# Side-chain changes in a minibinder against a Thalassospira cytidylyltransferase domain

The starting design is a 74-residue minibinder that lays a three-stranded sheet against a largely helical surface of its target, a cytidylyltransferase domain-containing protein from Thalassospira.

Target: MSDASVLAIIPARGGSKGVKRKNLREIGGLSLLAWSIQEALQSHLVNRVLVSTEDAELAEEAQTFGAEVHHRQAHLATDTARTIEVVQELIGCQSKKCTHIIQLQPTSPFRMAVDIDAALELLLSSTAPSVVSVCKAEKSPHLLFRLDENQNLTSALPFPHKMSRRQDMDQYYEINGAIYAARIDWLAERDSFLSQETLAYVMPVERSLDIDTELDLKVAEALVGYIRRDR

Starting design: MKEVSLEELSRLTGESEDEIRALANYAIGNSNPPLVFKRFTKSSGKVYFRVLAERPDGSKKQLYFYRAKEENLQ

Predicted complex (target, then binder):
């Protein structure tokens, strides 16, 4: 068994298009950023918790709630910068000998330490280079369509008009964004956590909420007491 | 940062003392770790509490944060 050392990265830029100052918005008395820090610190397997941000207020929030801060360069804080680019920069500049990385987006406030530990146990006990979290998809992909400017529908997948029986429908899963974990040596040579060798950690749908809109925040506030009490 | 009692934390946050202890015990993986509770105030004026568990080696592990309800700070 390897001497694993796990770095949790919480990417949190200050700008957002949908919800103003999204990572500082609160549910249940804590900011979205603070929730992710709390759960990462509670993990039995995470060794370091690092918030990556360019924003001074988010850096202060991170320090207040016990995370280390990586001060992100401005070119990685733009609307066009991909989160994986931030992760790759961190891998390249890390001086401490972490072997594994886990990315924890703040917009998944109901991903908990039990999920972090389960995903890491799956990663560390297998030969897979990475693990991502998923949840059951609400809709079959065969019910998804594109809409063009003339209000025409086009199927997202090849249309299988012969798959009408309910018992023939496969269960589909979607990446919920809550957890991406990988061996650092593997990820350093790639631009994605995903591969054909990636394993999935299945999360309950009720803990898979992703915050993109003001409505999502209202849903989260309504659920936070219930989810926290039933741990 | 000021050490406080679980009673004060429970009163100001509205969280149950028993539930706080249960969550802490689960998080540390034993049935009854010694707990430390600390109060602090952010520059915004909002009041928070930290829950820490003492490990067998004497070090402390940060477990949870709670926020005081403003109406309870009267």
């Amino acid at each position: 068994m390897s001497d694993a050392s796990v770095l949790a990265i919480i990417p949190a830029r200050g700008g957002s298009k949908g919800v103003k100052r999204k990572n500082l918005r609160e549910i249940g008395g804590l900011s979205l950023l603070a929730w992710s820090i709390q759960e990462a610190l509670q993990s039995h397997l995470v060794n370091r918790v690092l918030v990556s941000t360019e924003d001074a207020e988010l850096a202060e929030e991170a320090q207040t709630f016990g995370a280390e801060v990586h001060h992100r360069q401005a070119h990685l804080a733009t609307d066009t910068a991909r989160t994986i680019e931030v992760v790759q920069e961190l891998i390249g500049c890390q001086s401490k000998k972490c072997t594994h990385i886990i990315q924890l987006q703040p917009t998944s406030p109901f991903r908990m330490a039990v999920d972090i530990d389960a995903a890491l146990e799956l990663l560390l006990s297998s030969t897979a280079p990475s693990v991502v979290s998923v949840c059951k998809a609400e809709k079959s992909p065969h019910l998804l369509f594109r809409l063009d400017e003339n209000q025409n529908l086009t199927s997202a997948l090849p249309f299988p008009h012969k798959m009408s029986r309910r018992q023939d429908m496969d269960q589909y899963y979607e990446i919920n964004g809550a957890i991406y974990a990988a061996r650092i040596d593997w990820l350093a040579e790639r631009d994605s956590f995903l591969s054909q060798e990636t394993l999935a950690y299945v999360m309950p749908v009720e803990r898979s909420l992703d915050i993109d809109t003001e409505l999502d925040l209202k849903v989260a506030e309504a659920l936070v007491g219930y989810i926290r009490r039933d741990r | 940062m000021k050490e406080v009692s679980l009673e004060e934390l429970s009163r100001l946050t509205g969280e149950s003392e028993d539930e706080i202890r249960a969550l802490a015990n689960y998080a540390i993986g034993n049935s009854n770790p010694p707990l430390v509770f600390k109060r602090f105030t952010k520059s915004s004026g909002k009041v928070y509490f930290r829950v820490l568990a003492e490990r067998p080696d004497g070090s402390k592990k940060q477990l949870y944060f709670y926020r005081a309800k403003e109406e309870n700070l009267q």

All structures and binding outcomes here are computed, not measured.

The binder's Phe40, Tyr48 and Phe65 cover a patch formed by target Leu30, Thr64 and Phe65. Around them, binder Lys42 pairs with target Glu61, and binder Lys46 and Arg67 with target Glu26. The third strand runs along target Gln38, Leu41 and Gln42, while the second helix reaches target His44 and Arg231. Each design is made from, and compared with, the best so far, called the incumbent.

## K42R + S43K + K46Y

Binder Lys42 and Lys46, on the first and second strands, form salt bridges with target Glu61 and Glu26. Ser43, in the loop between them, has no steady contact. This variant is predicted to be a much weaker binder than the incumbent. It cannot be placed reliably on the target. Arginine keeps its position's charge but tyrosine does not, so losing the Glu26 pairing may contribute.

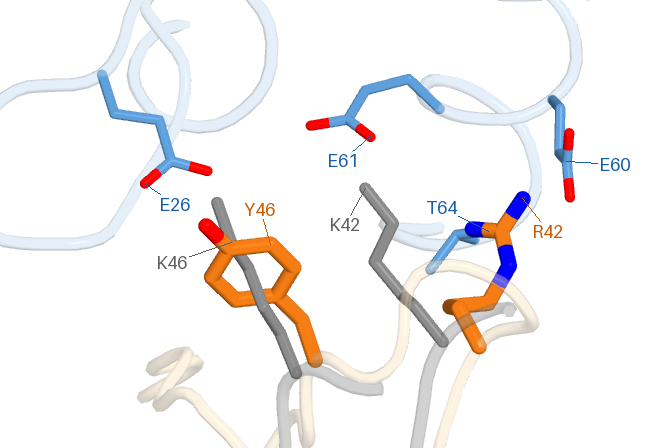
K42R and K46Y laid onto the earlier pose, with old side chains gray, new ones orange, and target Glu26, Glu60, Glu61 and Thr64 blue. In every panel, a dashed line is a polar contact in that particular model; a bond that most other predictions lack is treated as absent in the text.

## Y48F + R67Y

Binder Tyr48, on the second strand, rests on target Leu30 and Phe65, while binder Arg67, on the third, pairs with target Glu26 and touches Gly29. In silico, this looks like a large downgrade. No dependable pose emerges. Removing both a hydroxyl and a positive charge may leave the target's Glu26 short of polar partners.

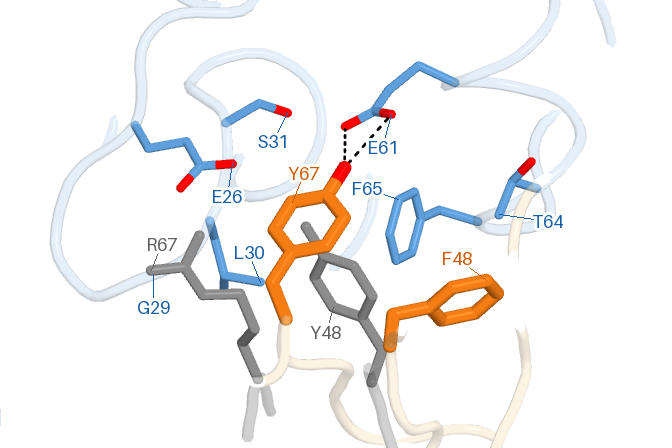
R67Y and Y48F near target Glu26, Gly29, Leu30 and Phe65.

## K42A + K61Q + Y64L

Binder Lys42 pairs with target Glu61. On the third strand, Lys61 hydrogen-bonds to the target backbone at Gln42 and Ser43, and Tyr64 lies against target Gln38 and Gln42, bonding to the latter. Compared with the incumbent, this design shows a predicted loss of affinity. Its contacts are uncertain, but giving up two charges and an aromatic ring plausibly costs both polar attraction and packing.

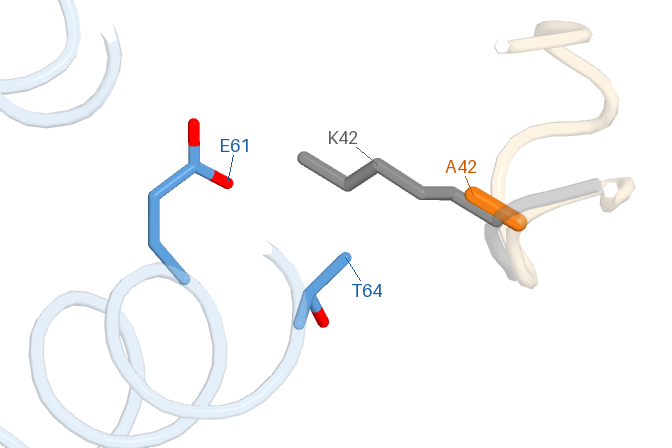
K42A laid onto the earlier pose, beside target Glu61 and Thr64.

## A27S + Y48N + F65L

Binder Ala27, in the second helix, bonds through its backbone to target His44. Binder Tyr48 and Phe65 both meet the target's Phe65, and also contact its Leu30 and Gln38, respectively. Computed affinity declines sharply. The binder finds no clear placement, perhaps because two smaller side chains cannot cover the hydrophobic patch as the rings do.

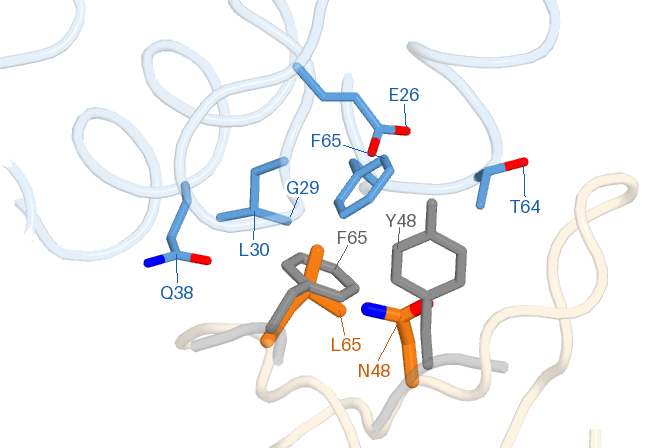
F65L and Y48N near target Leu30, Gln38 and Phe65.

## I28T + K61L

Binder Ile28, in the second helix, only grazes target His44, whereas binder Lys61 bonds to the target backbone at Gln42 and Ser43. The variant is modelled as a weaker binder than the incumbent. Its pose is unresolved. A leucine side chain cannot donate hydrogen bonds to backbone carbonyls, which may explain part of the loss.

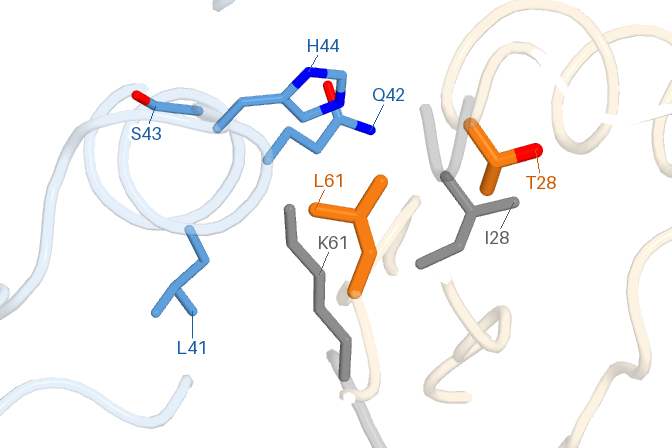
K61L and I28T near target Leu41, Gln42, Ser43 and His44.

## F40N + R67P

Binder Phe40, on the first strand, leans on target Thr64, and binder Arg67 meets target Glu26 and Gly29. The calculation points to a severe downgrade. No trustworthy complex results. Proline removes a charge and generally fits strands poorly, while asparagine gives up a broad nonpolar face, so either could be responsible.

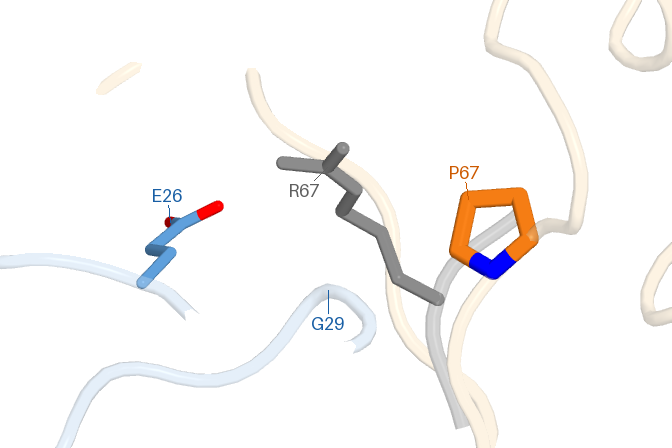
R67P laid onto the earlier pose, beside target Glu26 and Gly29.

## N25L + Y64F

Binder Asn25, in the second helix, has no lasting target contact. Binder Tyr64 touches target Gln38 and Gln42 and hydrogen-bonds to the latter. Relative to the incumbent, this design shows a large gain in predicted affinity, and both changes are carried forward.

Binder Phe64 keeps only the contact with target Gln38, and Leu25 still has no partner. Elsewhere, binder Phe40 reaches target Phe65, binder Ser43 bonds to target Glu60, and binder Lys61 adds a bond to the backbone of target Leu41. Dropping the hydroxyl may let the sheet settle differently, or leucine may stabilize the helix; the two effects cannot be separated.

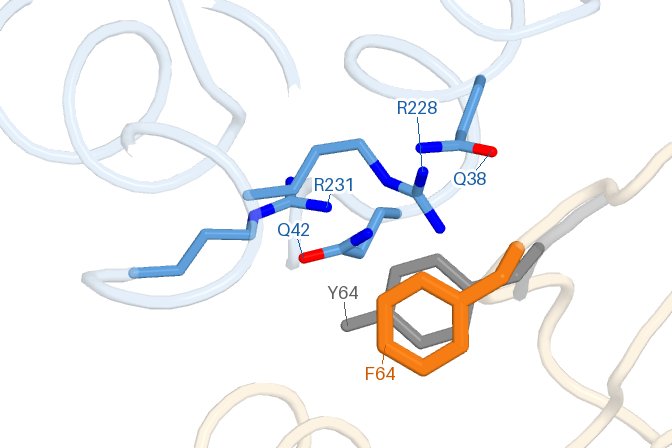
Y64F with target Gln38, Gln42, Arg228 and Arg231.

## L23P + K46L + L63Y

Binder Leu23, in the second helix, touches target Arg231, and binder Lys46 pairs with target Glu26. On the third strand, Leu63 bonds through its backbone to target Gln42. Predicted affinity falls steeply against the new incumbent. The pose becomes uncertain. Proline probably disturbs the helix, and the lost charge or the bulkier strand residue could add to the cost.

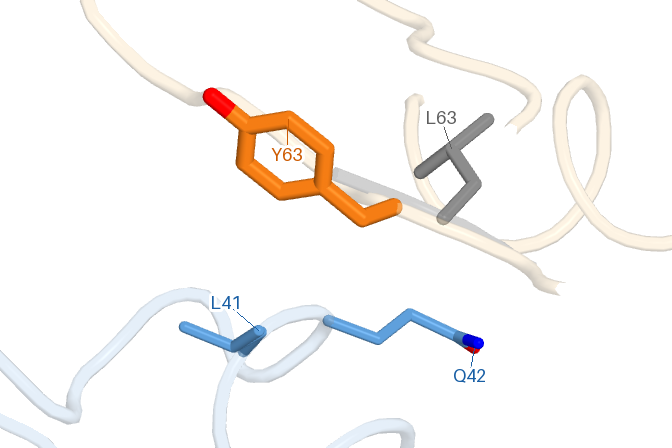
L63Y laid onto the earlier pose, beside target Leu41 and Gln42.

## E19D + K61M + F65Y

Binder Glu19, in the second helix, forms a salt bridge with target Arg229, and binder Lys61 bonds to the target backbone from Leu41 to Ser43. Binder Phe65 sits among target Leu30, Gln38 and Phe65. This variant is expected to bind much more weakly than the incumbent. No reliable contacts can be read. Each modest change could matter: aspartate shortens the reach, methionine lacks lysine's amino group, and tyrosine brings a hydroxyl into a largely nonpolar site.

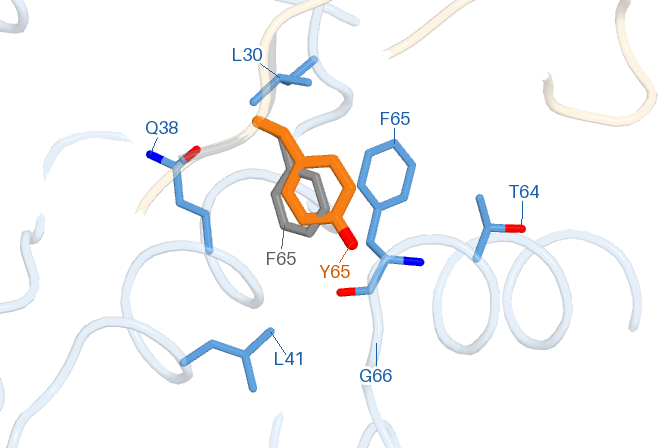
F65Y laid onto the earlier pose, among target Leu30, Gln38, Leu41 and Phe65.

## F37H + V47T

Binder Phe37 and Val47, on the first and second strands, make no consistent contact with the target. Checked computationally, the pair looks like a major downgrade. There is no convincing pose, and interface contacts do not explain the result. More polar residues here might unsettle the binder's own fold.

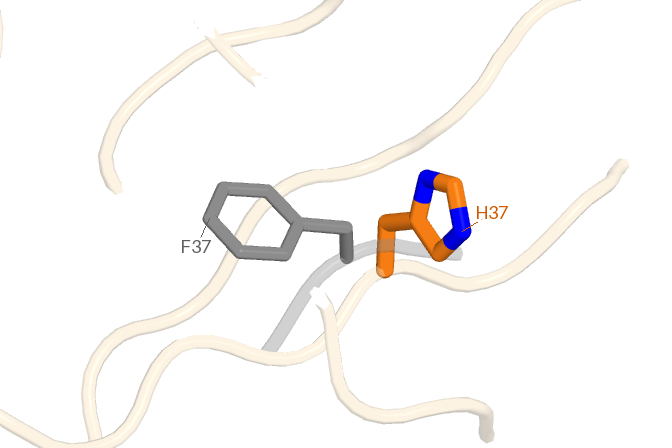
F37H, with no target residue close enough to draw.

## E15L + L52Y

Neither binder Glu15, in a loop, nor Leu52, on the second strand, steadily touches the target. Compared with the incumbent, the binder carrying these changes shows a large loss of modelled affinity. Its placement is unclear, and the contacts offer no explanation.

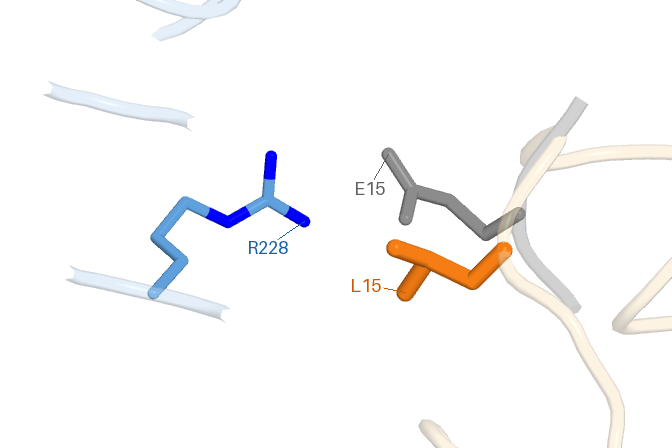
E15L laid onto the earlier pose, beside target Arg228.

## E15L + K61V + R67K

Binder Glu15 has no regular partner, but Lys61 bonds to the target backbone and lies against target Gln42 and His44. Binder Arg67 meets target Glu26 and Gly29. Calculated affinity drops greatly. The complex is again poorly defined. Valine cannot reproduce lysine's hydrogen bonds, a plausible cost, though this design does not isolate it.

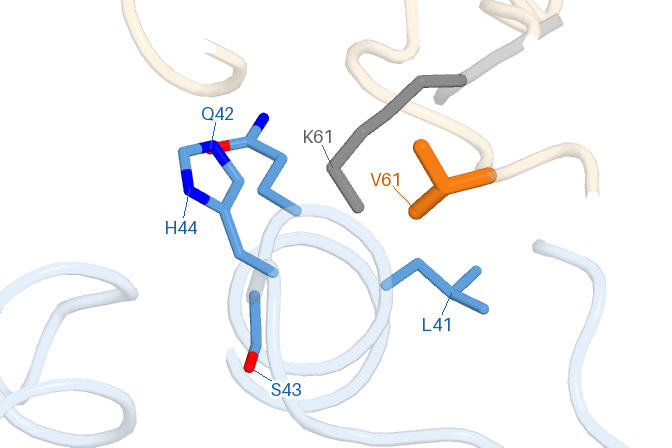
K61V near target Leu41, Gln42, Ser43 and His44.

## E15L + R55K + Q62F

Binder Glu15 and the second strand's Arg55 lack steady contacts, while Gln62, on the third strand, touches target Leu41. This variant is predicted to be a stronger binder than the incumbent and replaces it, with all three changes kept.

Binder Phe62 spreads across target Gln38, Leu41 and Gln42, binder Leu15 meets target Arg228, and Lys55 remains unengaged. In the second helix, Glu19 now lies against target Arg229 and bonds to its backbone. Binder Tyr26 gains a backbone hydrogen bond to target His44, as binder Ala27 loses its own and its contact with target Gln42. Broader nonpolar packing is a likely benefit, although no single change can take the credit.

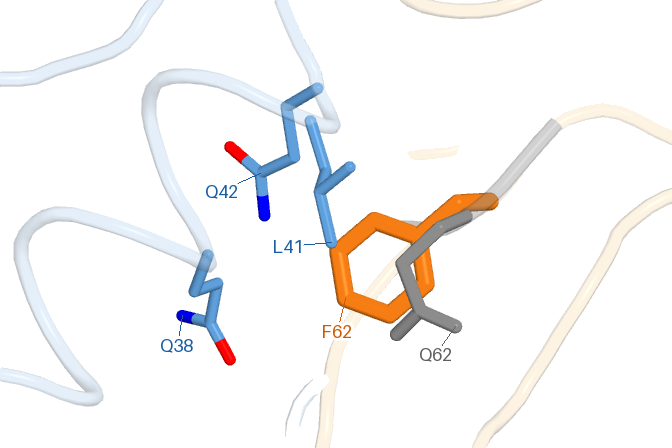
Q62F against target Gln38, Leu41 and Gln42.

## L12R + L52Y

Binder Leu12, in the first helix, and Leu52, on the second strand, have no persistent target contacts. In silico, this looks like an upgrade, and it becomes the incumbent. Neither new residue engages the target, so contacts do not explain the gain. Notice that the incumbent now includes E15L + L52Y, a pair that fared badly earlier. Their effect seems to depend on the surrounding sequence.

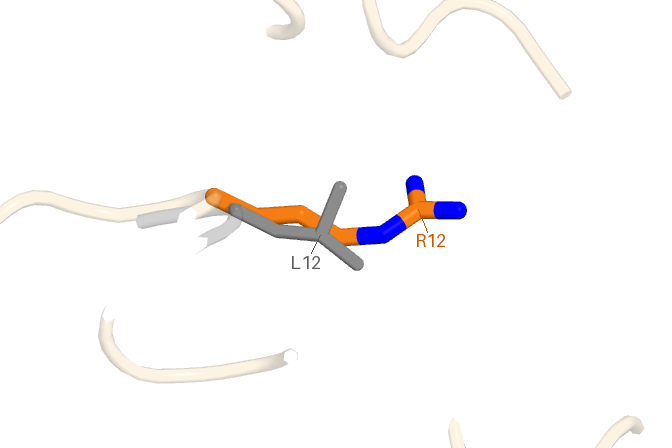
L12R, with no target residue near enough to show.

## L35Y + V47T + N72D

Binder Leu35 and Val47, in the sheet, and Asn72, in a loop, all lack stable target contacts. Against the incumbent, this design shows essentially no change in predicted affinity, and it is not kept. The new residues find no partners either. Since V47T is tolerated here, F37H becomes the likelier cause of the earlier F37H + V47T loss, though the backgrounds differ.

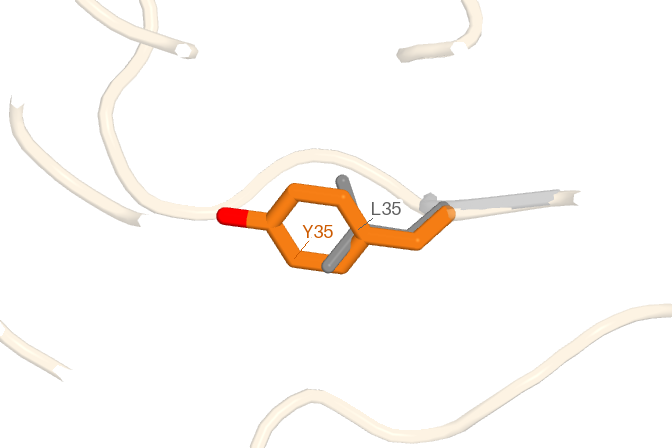
L35Y, with no target residue within drawing range.

## Y26Q + K46H + L63F

Binder Tyr26 rests on target His44 and Val114, bonding through its backbone to His44 and also hydrogen-bonding to target Asp117. Binder Lys46 pairs with target Glu26, and the backbone of binder Leu63 bonds to target Gln42. Modelled affinity declines heavily. No pose is secure. Glutamine probably cannot replace the ring's packing, and a mostly neutral histidine would make a poorer salt-bridge partner.

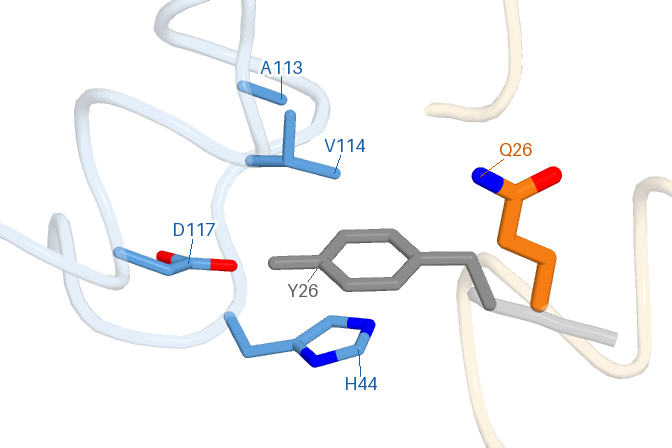
Y26Q near target His44, Ala113, Val114 and Asp117.

## K61R + F62W

In the incumbent, binder Lys61 bonds to the backbone of target Leu41 and Ser43, and binder Phe62 covers target Gln38, Leu41 and Gln42. The variant is computed to be a far weaker binder. Its position on the target is indeterminate. Both changes preserve chemical class while adding bulk, which suggests limited room along this stretch.

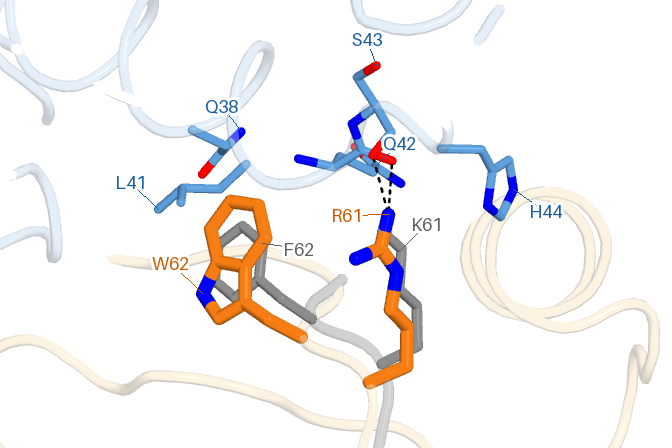
K61R and F62W near target Gln38, Leu41, Gln42, Ser43 and His44.

## The resulting design and what the target favors

The best design overall carries L12R + E15L + N25L + L52Y + R55K + Q62F + Y64F. It is predicted to bind far better than the start, with a confidently modelled interface.

Final design: MKEVSLEELSRRTGLSEDEIRALALYAIGNSNPPLVFKRFTKSSGKVYFRVYAEKPDGSKKFLFFYRAKEENLQ

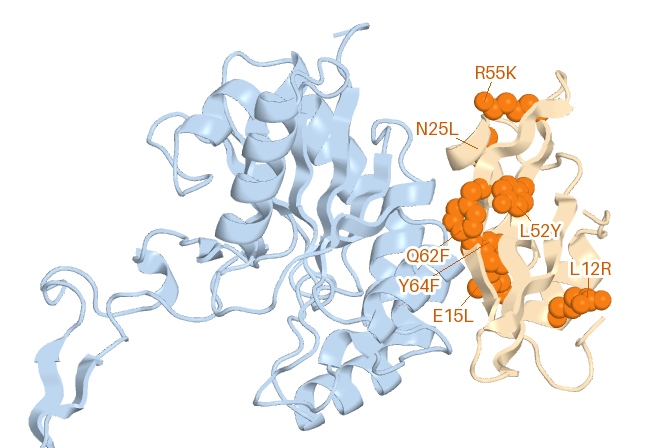
The whole final complex, with the target pale blue, the binder pale orange, and side chains that differ from the start as orange spheres.

The predictions favor an aromatic sheet face. Binder Phe40, Tyr48 and Phe65 cover the target's Leu30, Thr64 and Phe65, and binder Phe62 extends the packing over target Gln38, Leu41 and Gln42. Backbone hydrogen bonds from binder Leu63 and Phe65 hold the third strand to those two glutamines. Beyond the sheet, the favored design has Tyr26 against target His44, Val114 and Asp117, and leucines at binder positions 15 and 23 against target Arg228 and Arg231.

Around that core, the predictions favor positive charges and hydrogen-bond donors: binder Lys42 for target Glu61, binder Ser43 for target Glu60, and binder Lys46 and Tyr48 for target Glu26. Binder Arg50 and Lys61 bond to the target backbone, and every design replacing Lys61 fares worse. The same holds for binder Arg67, although it ends up touching only target Gly29.

Because the changes come in groups, these preferences remain inferences. The predictions disfavor designs that shrink the central rings, remove the salt-bridging lysines, put proline in a helix or strand, or enlarge binder Lys61 and Phe62 together. They favor keeping the polar anchors while extending nonpolar contact, and judging changes away from the interface in the sequence that will carry them.